# Editing a minibinder against an AB hydrolase-1 domain-containing protein

A helical leucine stood out at the binding site of the target, an AB hydrolase-1 domain-containing protein, where side chains from the helices and first strand of a 66-residue minibinder gathered around it. All structures and binding effects here came from computation rather than measurement.

Target sequence: MFKQRVVFVHGAGNFGSAAWPRQHGMALQYDALFLRRHGFDAEAEPLETDFAADAQIVLRSLADDGRGAAGGHVVAHSQGAIAAMMAAVERPDLVFSLTLVEPACLSLTAELPATAAHRALMEPLFDVRHQLGDDDYEREFVRRAFAADAPGPSTPEARRAARRLRLQAPPWQAPLQIVPGVPTLVLTGGWEPLYEEIAGYLRETGALHRTAAGGHRPQDSPEGDRFIRSFVAEVSRRQQPRAS

Starting binder: MKLSKEIVEELAKELLELIDNTDDEEEKEYYKKKYERVKNGKGIVIKEFLIEKTSYEIPIEVEDDE

Predicted complex (target, then binder):
Amino acid sequence: MFKQRVVFVHGAGNFGSAAWPRQHGMALQYDALFLRRHGFDAEAEPLETDFAADAQIVLRSLADDGRGAAGGHVVAHSQGAIAAMMAAVERPDLVFSLTLVEPACLSLTAELPATAAHRALMEPLFDVRHQLGDDDYEREFVRRAFAADAPGPSTPEARRAARRLRLQAPPWQAPLQIVPGVPTLVLTGGWEPLYEEIAGYLRETGALHRTAAGGHRPQDSPEGDRFIRSFVAEVSRRQQPRAS
Amino acid sequence: MKLSKEIVEELAKELLELIDNTDDEEEKEYYKKKYERVKNGKGIVIKEFLIEKTSYEIPIEVEDDE
């Protein structure tokens, strides 16, 4: 039974399969692969973000490694969308479709007002991230980005998660371009002007845009999950000859 | 990793739909075996990719909620 590959790229928080709880069932009909970005090995020390390394992880996951065909669909969340877009620019022939969920692609819209305002809010924190402790950084990040309180890490796993967050590089530094000719869905939560502004720009350059409940994680909502699955299925059908 | 009961129930429903809509006998039996595992409180096996270790499988389990 041949299955097209679908690769899932997490954002700054949960990683691997834990970042995609509603999408596990896609492994039933697809060769689904849940990535871990650079620095997200649970058994190793967290590492500083490396945009190029993350893009290469995506490309390696799309290689013909005994599957009989190269390429696949890429579904990416937040900062994972940076890796997905960089991979698609480098090898558009390997990326059958892009699904960008709440994409942290600020460099595409740097001059637009919501993006500029978000950068002005966050850049001072990123400038001092190496001078702050993990807990203090996480508290400030969550307060600024989500208007919420972080309850301080209480387990070794939570402390490592706070460390990974502090090690994330500023997303406005990523070298992004529009990826022509790759079918693209942008899925947003409708809660944050930054992500709606980025989605609007992507729509103007040819992407489909959908909104669903769930804030920064619309893929966790039933509607968002349905949009993801429907888009991948539609593009997958266009990639295969009709049997009749 | 553990999935909530709600998500596991959705997975079971998805499997029933696949069983009902698949004509290929071999595929249908594949989904039936998966469905039995999910009904017995086991999830499905998924694959993660970590570049230094290549792809590997992870069994998913169901939370027993309080």

That leucine was target Leu28. Nearby, the binder's first helix lay against target Pro21 and Arg22, while its first strand formed backbone hydrogen bonds with target Phe34 and Arg36. Each mutant was made from the best design so far and compared with it.

## 1. L3F/L18F/K47E

With L3F/L18F/K47E in place, the target was predicted to be engaged less well than by the starting design. On the binder's first strand, Glu47 kept the backbone pairing but lost the salt bridge to target Asp31, a plausible cost. Binder Phe3 added contact with target His24, while binder Phe18 lost target Gln29.

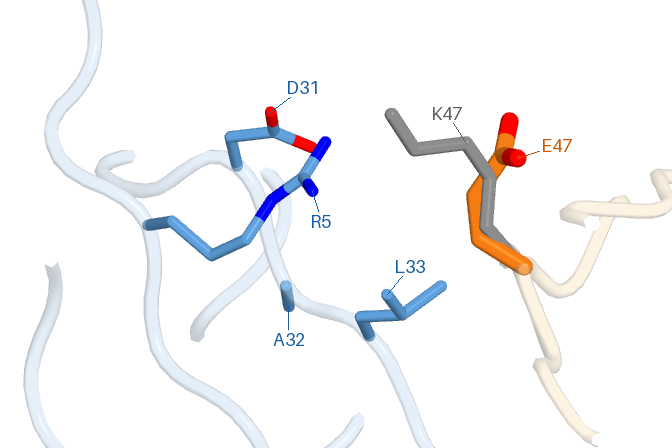
K47E, with the old side chain gray, the new one orange, and target Arg5, Asp31, Ala32 and Leu33 blue. Dashes in these pictures mark polar contacts in a single prediction; the text counts only contacts that most of the models share.

## 2. L3R/E48S/F49H

The predicted effect of L3R/E48S/F49H on affinity was strongly detrimental. No reliable pose emerged. Binder Glu48 had bonded to target Ser17 and Arg36, and binder Phe49 had covered target Leu33, Leu35 and Ile57. A short serine and a polar histidine probably filled those roles poorly.

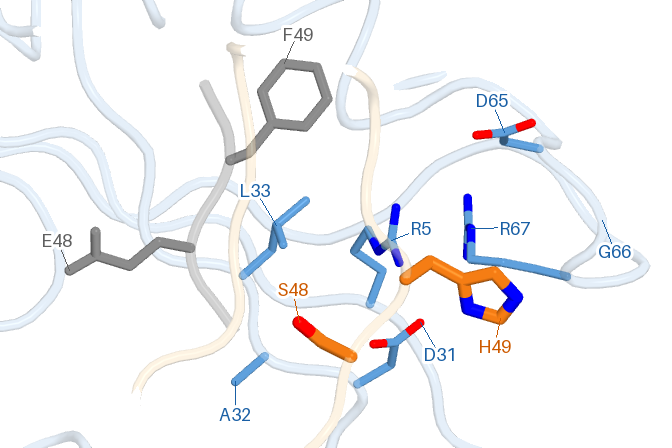
F49H and E48S laid onto the earlier pose, near target Arg5, Asp31, Leu33 and Asp65.

## 3. M1E/L15F/I51V

When M1E/L15F/I51V was introduced, the modelled complex was much weaker. The binder could not be placed with confidence. Its Met1 had rested against target Ser17, Ala18 and His24, its Leu15 against target Leu28, and its Ile51 against target Ile57 and Arg60. Any of these contacts could have suffered.

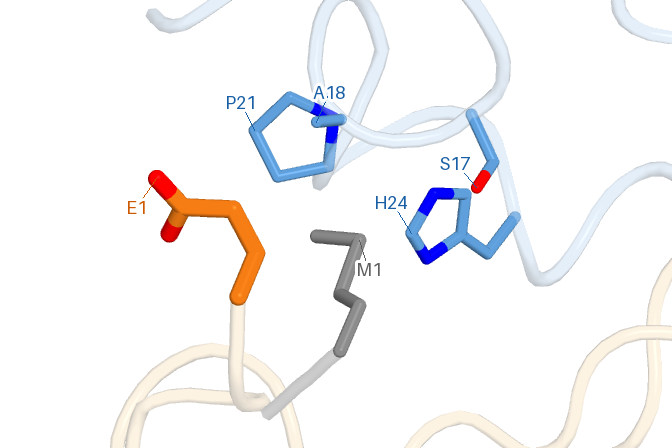
M1E with target Ser17, Ala18, Pro21 and His24.

## 4. Y56F

Next came Y56F, which was predicted to help binding. On the binder's second strand, Tyr56 had only grazed target Arg36, whereas Phe56 packed against it. Binder Glu48 also gained contact with target Phe34. Removing the hydroxyl may have let the ring settle closer to the arginine. This mutant became the best design so far.

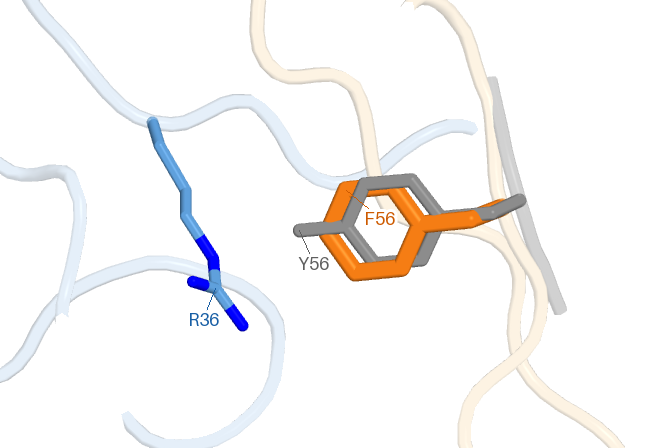
Y56F beside target Arg36.

## 5. L11Y/I44F/K47F

With L11Y/I44F/K47F in place, predicted engagement was far poorer than for the best design so far. Binder Tyr11 pressed against target Gly25 and Leu28, while binder Phe44 traded target Leu28 for His24. Binder Phe47 lost both the salt bridge to target Asp31 and the backbone bond to target Phe34, suggesting disturbed strand pairing.

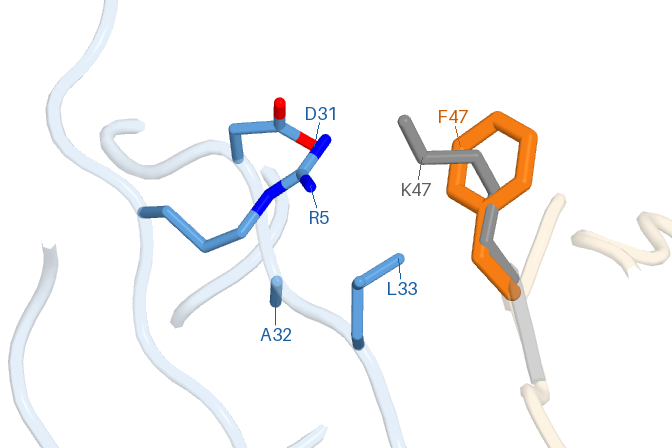
K47F with target Arg5, Asp31, Ala32 and Leu33.

## 6. E10G

The computed effect of E10G on affinity was detrimental. Glu10, in the binder's first helix, had formed a salt bridge with target Arg22, and glycine made no lasting contact. The missing charge pair probably mattered, though glycine also tends to destabilize helices.

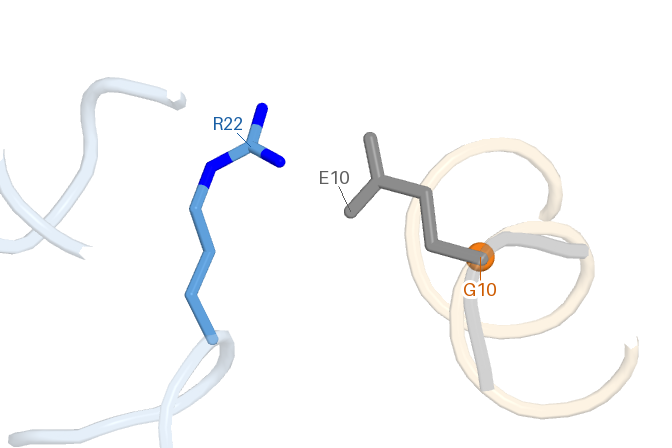
E10G beside target Arg22.

## 7. L15F/F49P/I58L

When L15F/F49P/I58L was introduced, the complex was predicted to be much weaker. Its geometry was uncertain. Binder Phe49 had supplied both hydrophobic packing and backbone bonds to target Phe34 and Arg36. Proline lacks an amide hydrogen and suits strands poorly, making it a likely, though not isolated, cause.

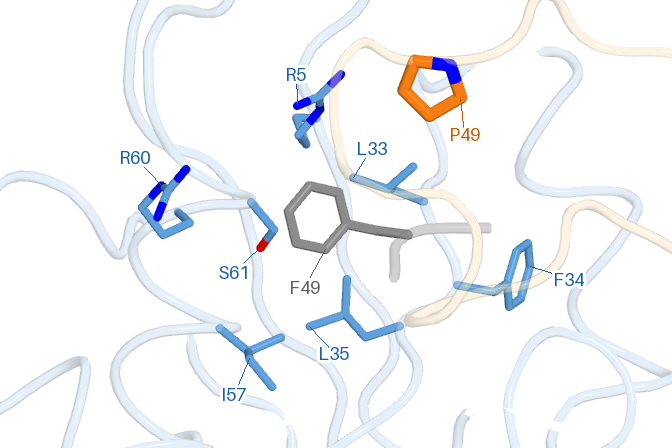
F49P laid onto the earlier pose, near target Leu33, Phe34, Leu35 and Ile57.

## 8. F56I

Next came F56I, which was predicted to hurt binding. Binder Ile56 did not maintain the phenylalanine's packing against target Arg36, and binder Glu48 lost contact with target Phe34. A flat ring seemed to suit the arginine better than a short, branched side chain.

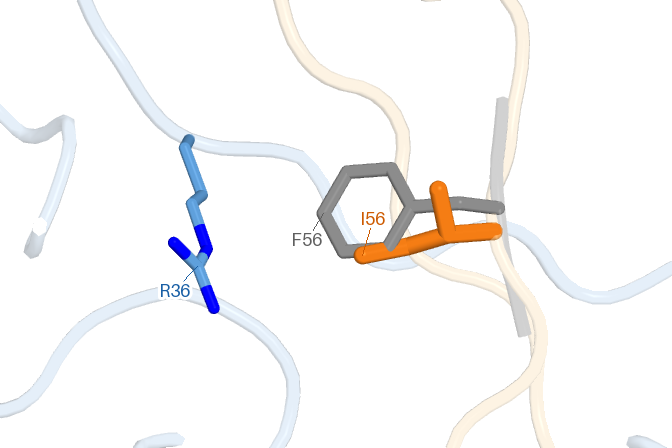
F56I beside target Arg36.

## 9. I46H

With I46H in place, the target was expected to be engaged far less well. In the binder's first strand, His46 retained the isoleucine's contacts with target Ser17, His24 and Phe34, and added a hydrogen bond to that histidine. The contacts did not explain the drop, although burying a polar ring may have been costly.

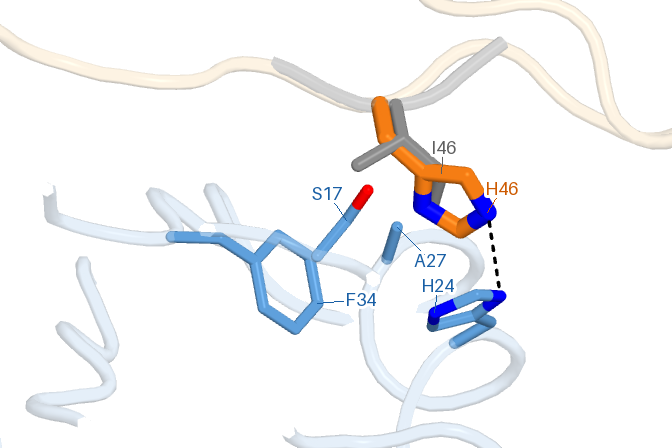
I46H among target Ser17, His24, Ala27 and Phe34.

## 10. L18Y/F49I/K53E

The modelled effect of L18Y/F49I/K53E on affinity was severely detrimental. Binder Ile49 kept its backbone bonds but no longer reached target Ile57 or Arg60. Binder Tyr18 hydrogen-bonded to target Gln29 but left Leu28, and binder Glu53 swapped a salt bridge with target Glu43 for one with Arg5, close to the target's negative Asp65. Lost packing may have outweighed the new polar bonds.

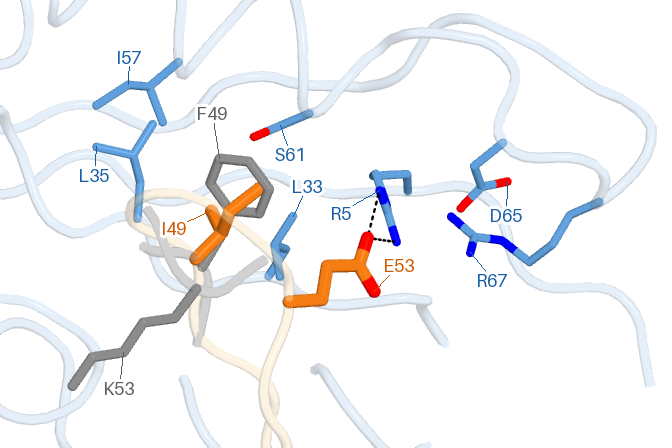
F49I and K53E with target Arg5, Leu33, Leu35, Ile57 and Asp65.

## 11. M1I/L3Q/Y31I

When M1I/L3Q/Y31I was introduced, the computed complex was far weaker. Binder Ile1 lost target His24, while binder Gln3 hydrogen-bonded to that residue and to the backbone of target Pro21. Binder positions 18, 31 and 44 all lost their packing against target Leu28, which may have been the larger cost.

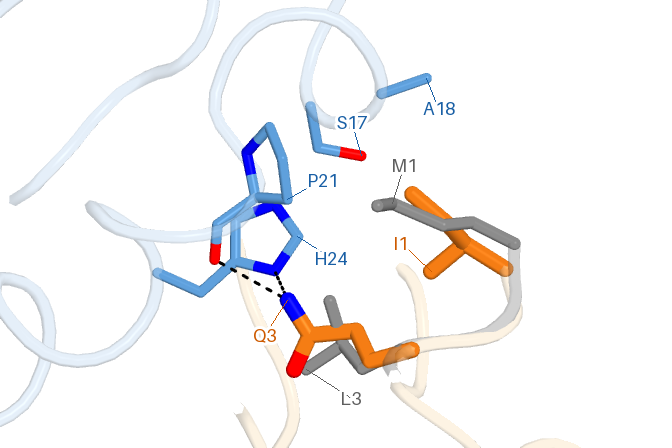
M1I and L3Q with target Ser17, Ala18, Pro21 and His24.

## 12. E6D

Next came E6D, which left predicted binding about the same. In the binder's first helix, the shorter Asp6 still formed a salt bridge with target Arg22, suggesting that either acid could reach. The edit was not carried forward.

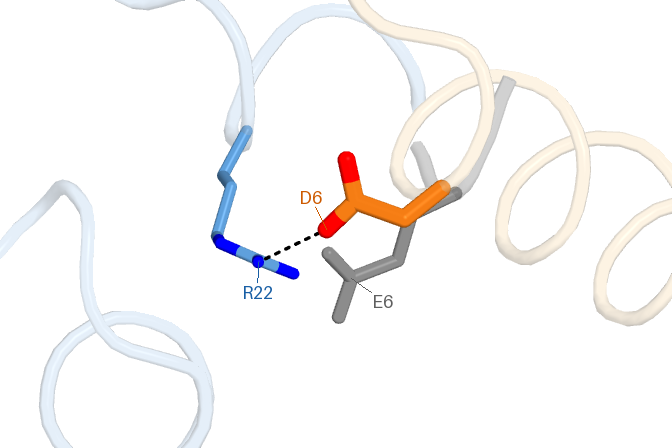
E6D beside target Arg22.

## 13. L15K/Y30Q/F56L

With L15K/Y30Q/F56L in place, modelled engagement was much worse. No dependable pose was found. The edits put a charge where binder Leu15 had met target Leu28, and removed the rings that had touched target Met1 and Arg36. Their separate costs remained unknown.

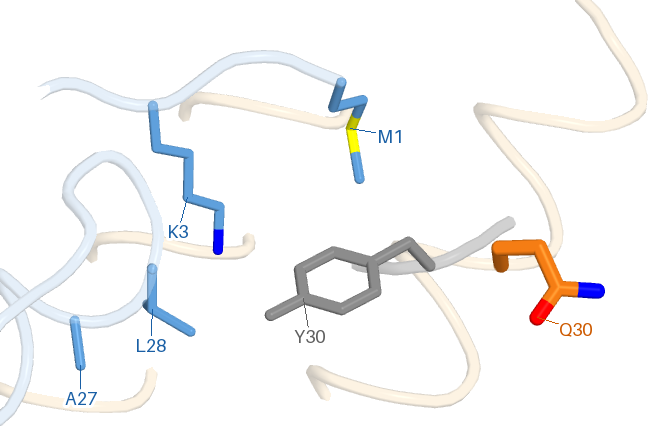
Y30Q laid onto the earlier pose, near target Met1, Lys3, Ala27 and Leu28.

## 14. E10K/K34R/E48D

The expected effect of E10K/K34R/E48D on affinity was strongly detrimental. The binder's placement was unresolved. Its Lys10 may have repelled target Arg22, and its Asp48 may have been too short to preserve the glutamate's bonds to target Ser17 and Arg36. Binder Lys34 had only brushed target Leu28.

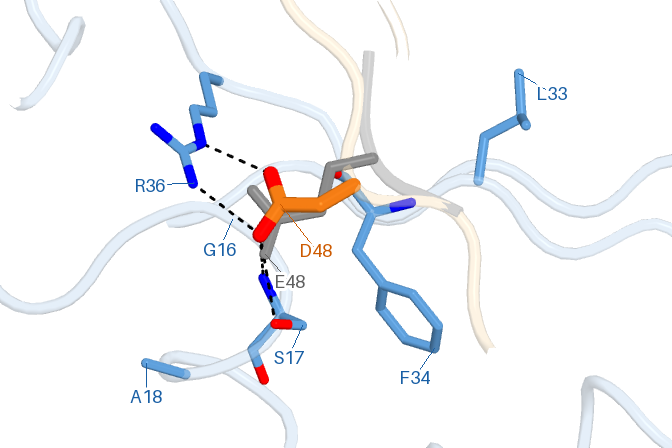
E48D with target Gly16, Ser17, Phe34 and Arg36.

## 15. I7V/E14D/Y30L

When I7V/E14D/Y30L was introduced, the predicted complex was weaker. Binder Val7 scarcely reached target Pro21 and Arg22. Binder Asp14 kept the salt bridge to target Arg229 but lost Gly25 and Leu28, and binder Leu30 gave up target Met1 and Lys3. Together, the smaller side chains apparently thinned the helices' packing against the target.

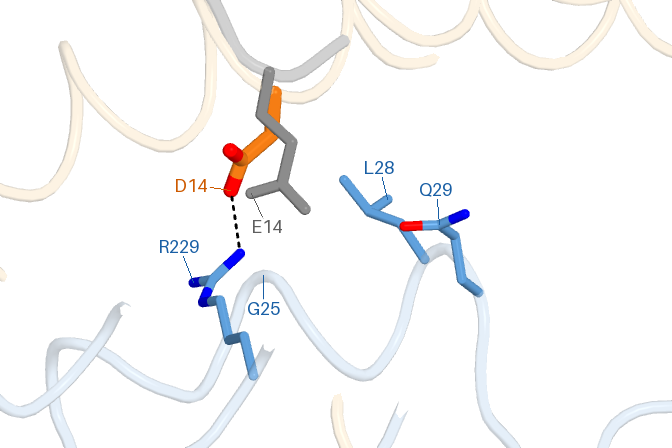
E14D with target Gly25, Leu28, Gln29 and Arg229.

## 16. E14V/Y30W/I44L

Next came E14V/Y30W/I44L, which was predicted to help binding. In the binder's second helix, Trp30 lay against target Leu28 instead of Met1 and Lys3, and neighbouring Tyr31 gained a hydrogen bond to that leucine's backbone. Binder Leu44 preserved contact with target Leu28, while binder Val14 only skimmed it and lost the salt bridge to target Arg229.

A snugger enclosure of the leucine may explain the gain, but no single edit could be credited. This mutant became the best design so far.

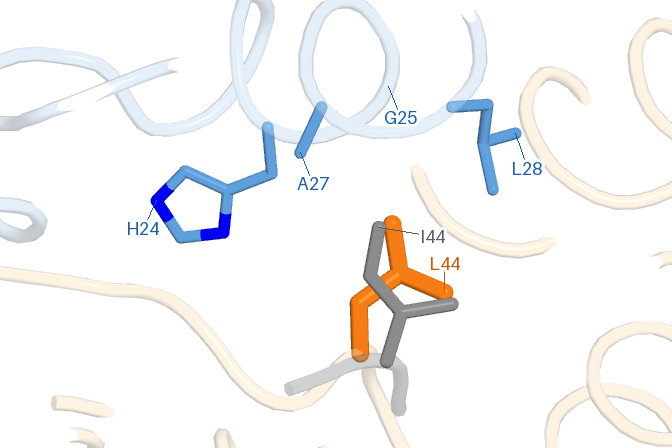
I44L with target His24, Gly25, Ala27 and Leu28.

## 17. I7Q

With I7Q in place, the target was predicted to be engaged far less well. Binder Gln7 exchanged packing against target Pro21 and Arg22 for a hydrogen bond to the proline's backbone, and binder Tyr31 lost its bond to target Leu28. This first-helix position appeared to need hydrophobic bulk, consistent with the earlier valine mutant.

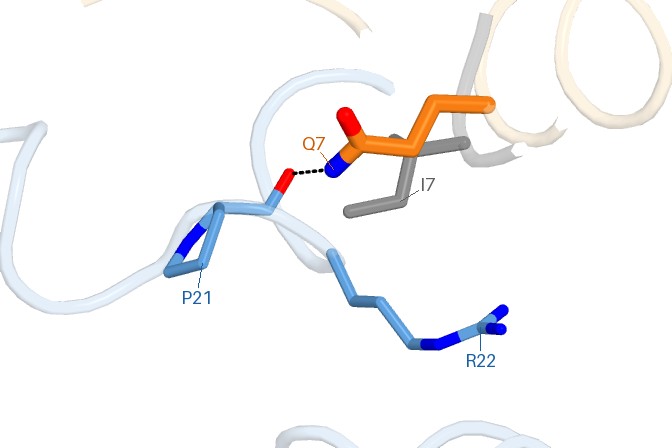
I7Q beside target Pro21 and Arg22.

## The final design

The best design overall carried E14V/Y30W/I44L/Y56F. It was predicted to bind better than the starting design, and its interface was modelled with confidence.

Final binder: MKLSKEIVEELAKVLLELIDNTDDEEEKEWYKKKYERVKNGKGLVIKEFLIEKTSFEIPIEVEDDE

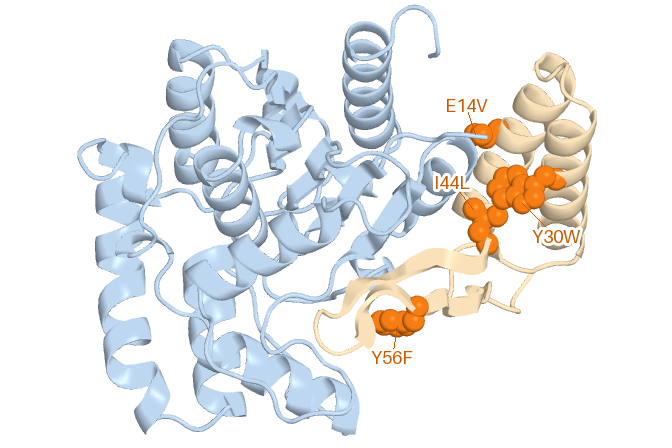
The final complex, with the target pale blue, the binder pale orange, and side chains that differ from the start as orange spheres.

## What this target wants from a binder

The predictions favored a binder strand paired with target Phe34 and Arg36. It carried nonpolar Ile46, positive Lys47 facing target Asp31, a long acid at 48 reaching target Ser17 and Arg36, and aromatic Phe49 spanning target Leu33, Leu35 and Ile57. At binder position 56, phenylalanine was preferred to tyrosine or isoleucine.

They also favored enclosing target Leu28 with binder Leu15, Leu18, Trp30, Tyr31 and Leu44, placing hydrophobic Ile7 against target Pro21, and directing acids at binder positions 6 and 10 toward target Arg22.

The clearest things to avoid, judging from single edits, were polar replacements at binder positions 7 and 46, even with a new hydrogen bond, and glycine at 10. Combined edits argued less directly against replacing binder Leu15, Lys47 or Phe49, or shortening its Glu48.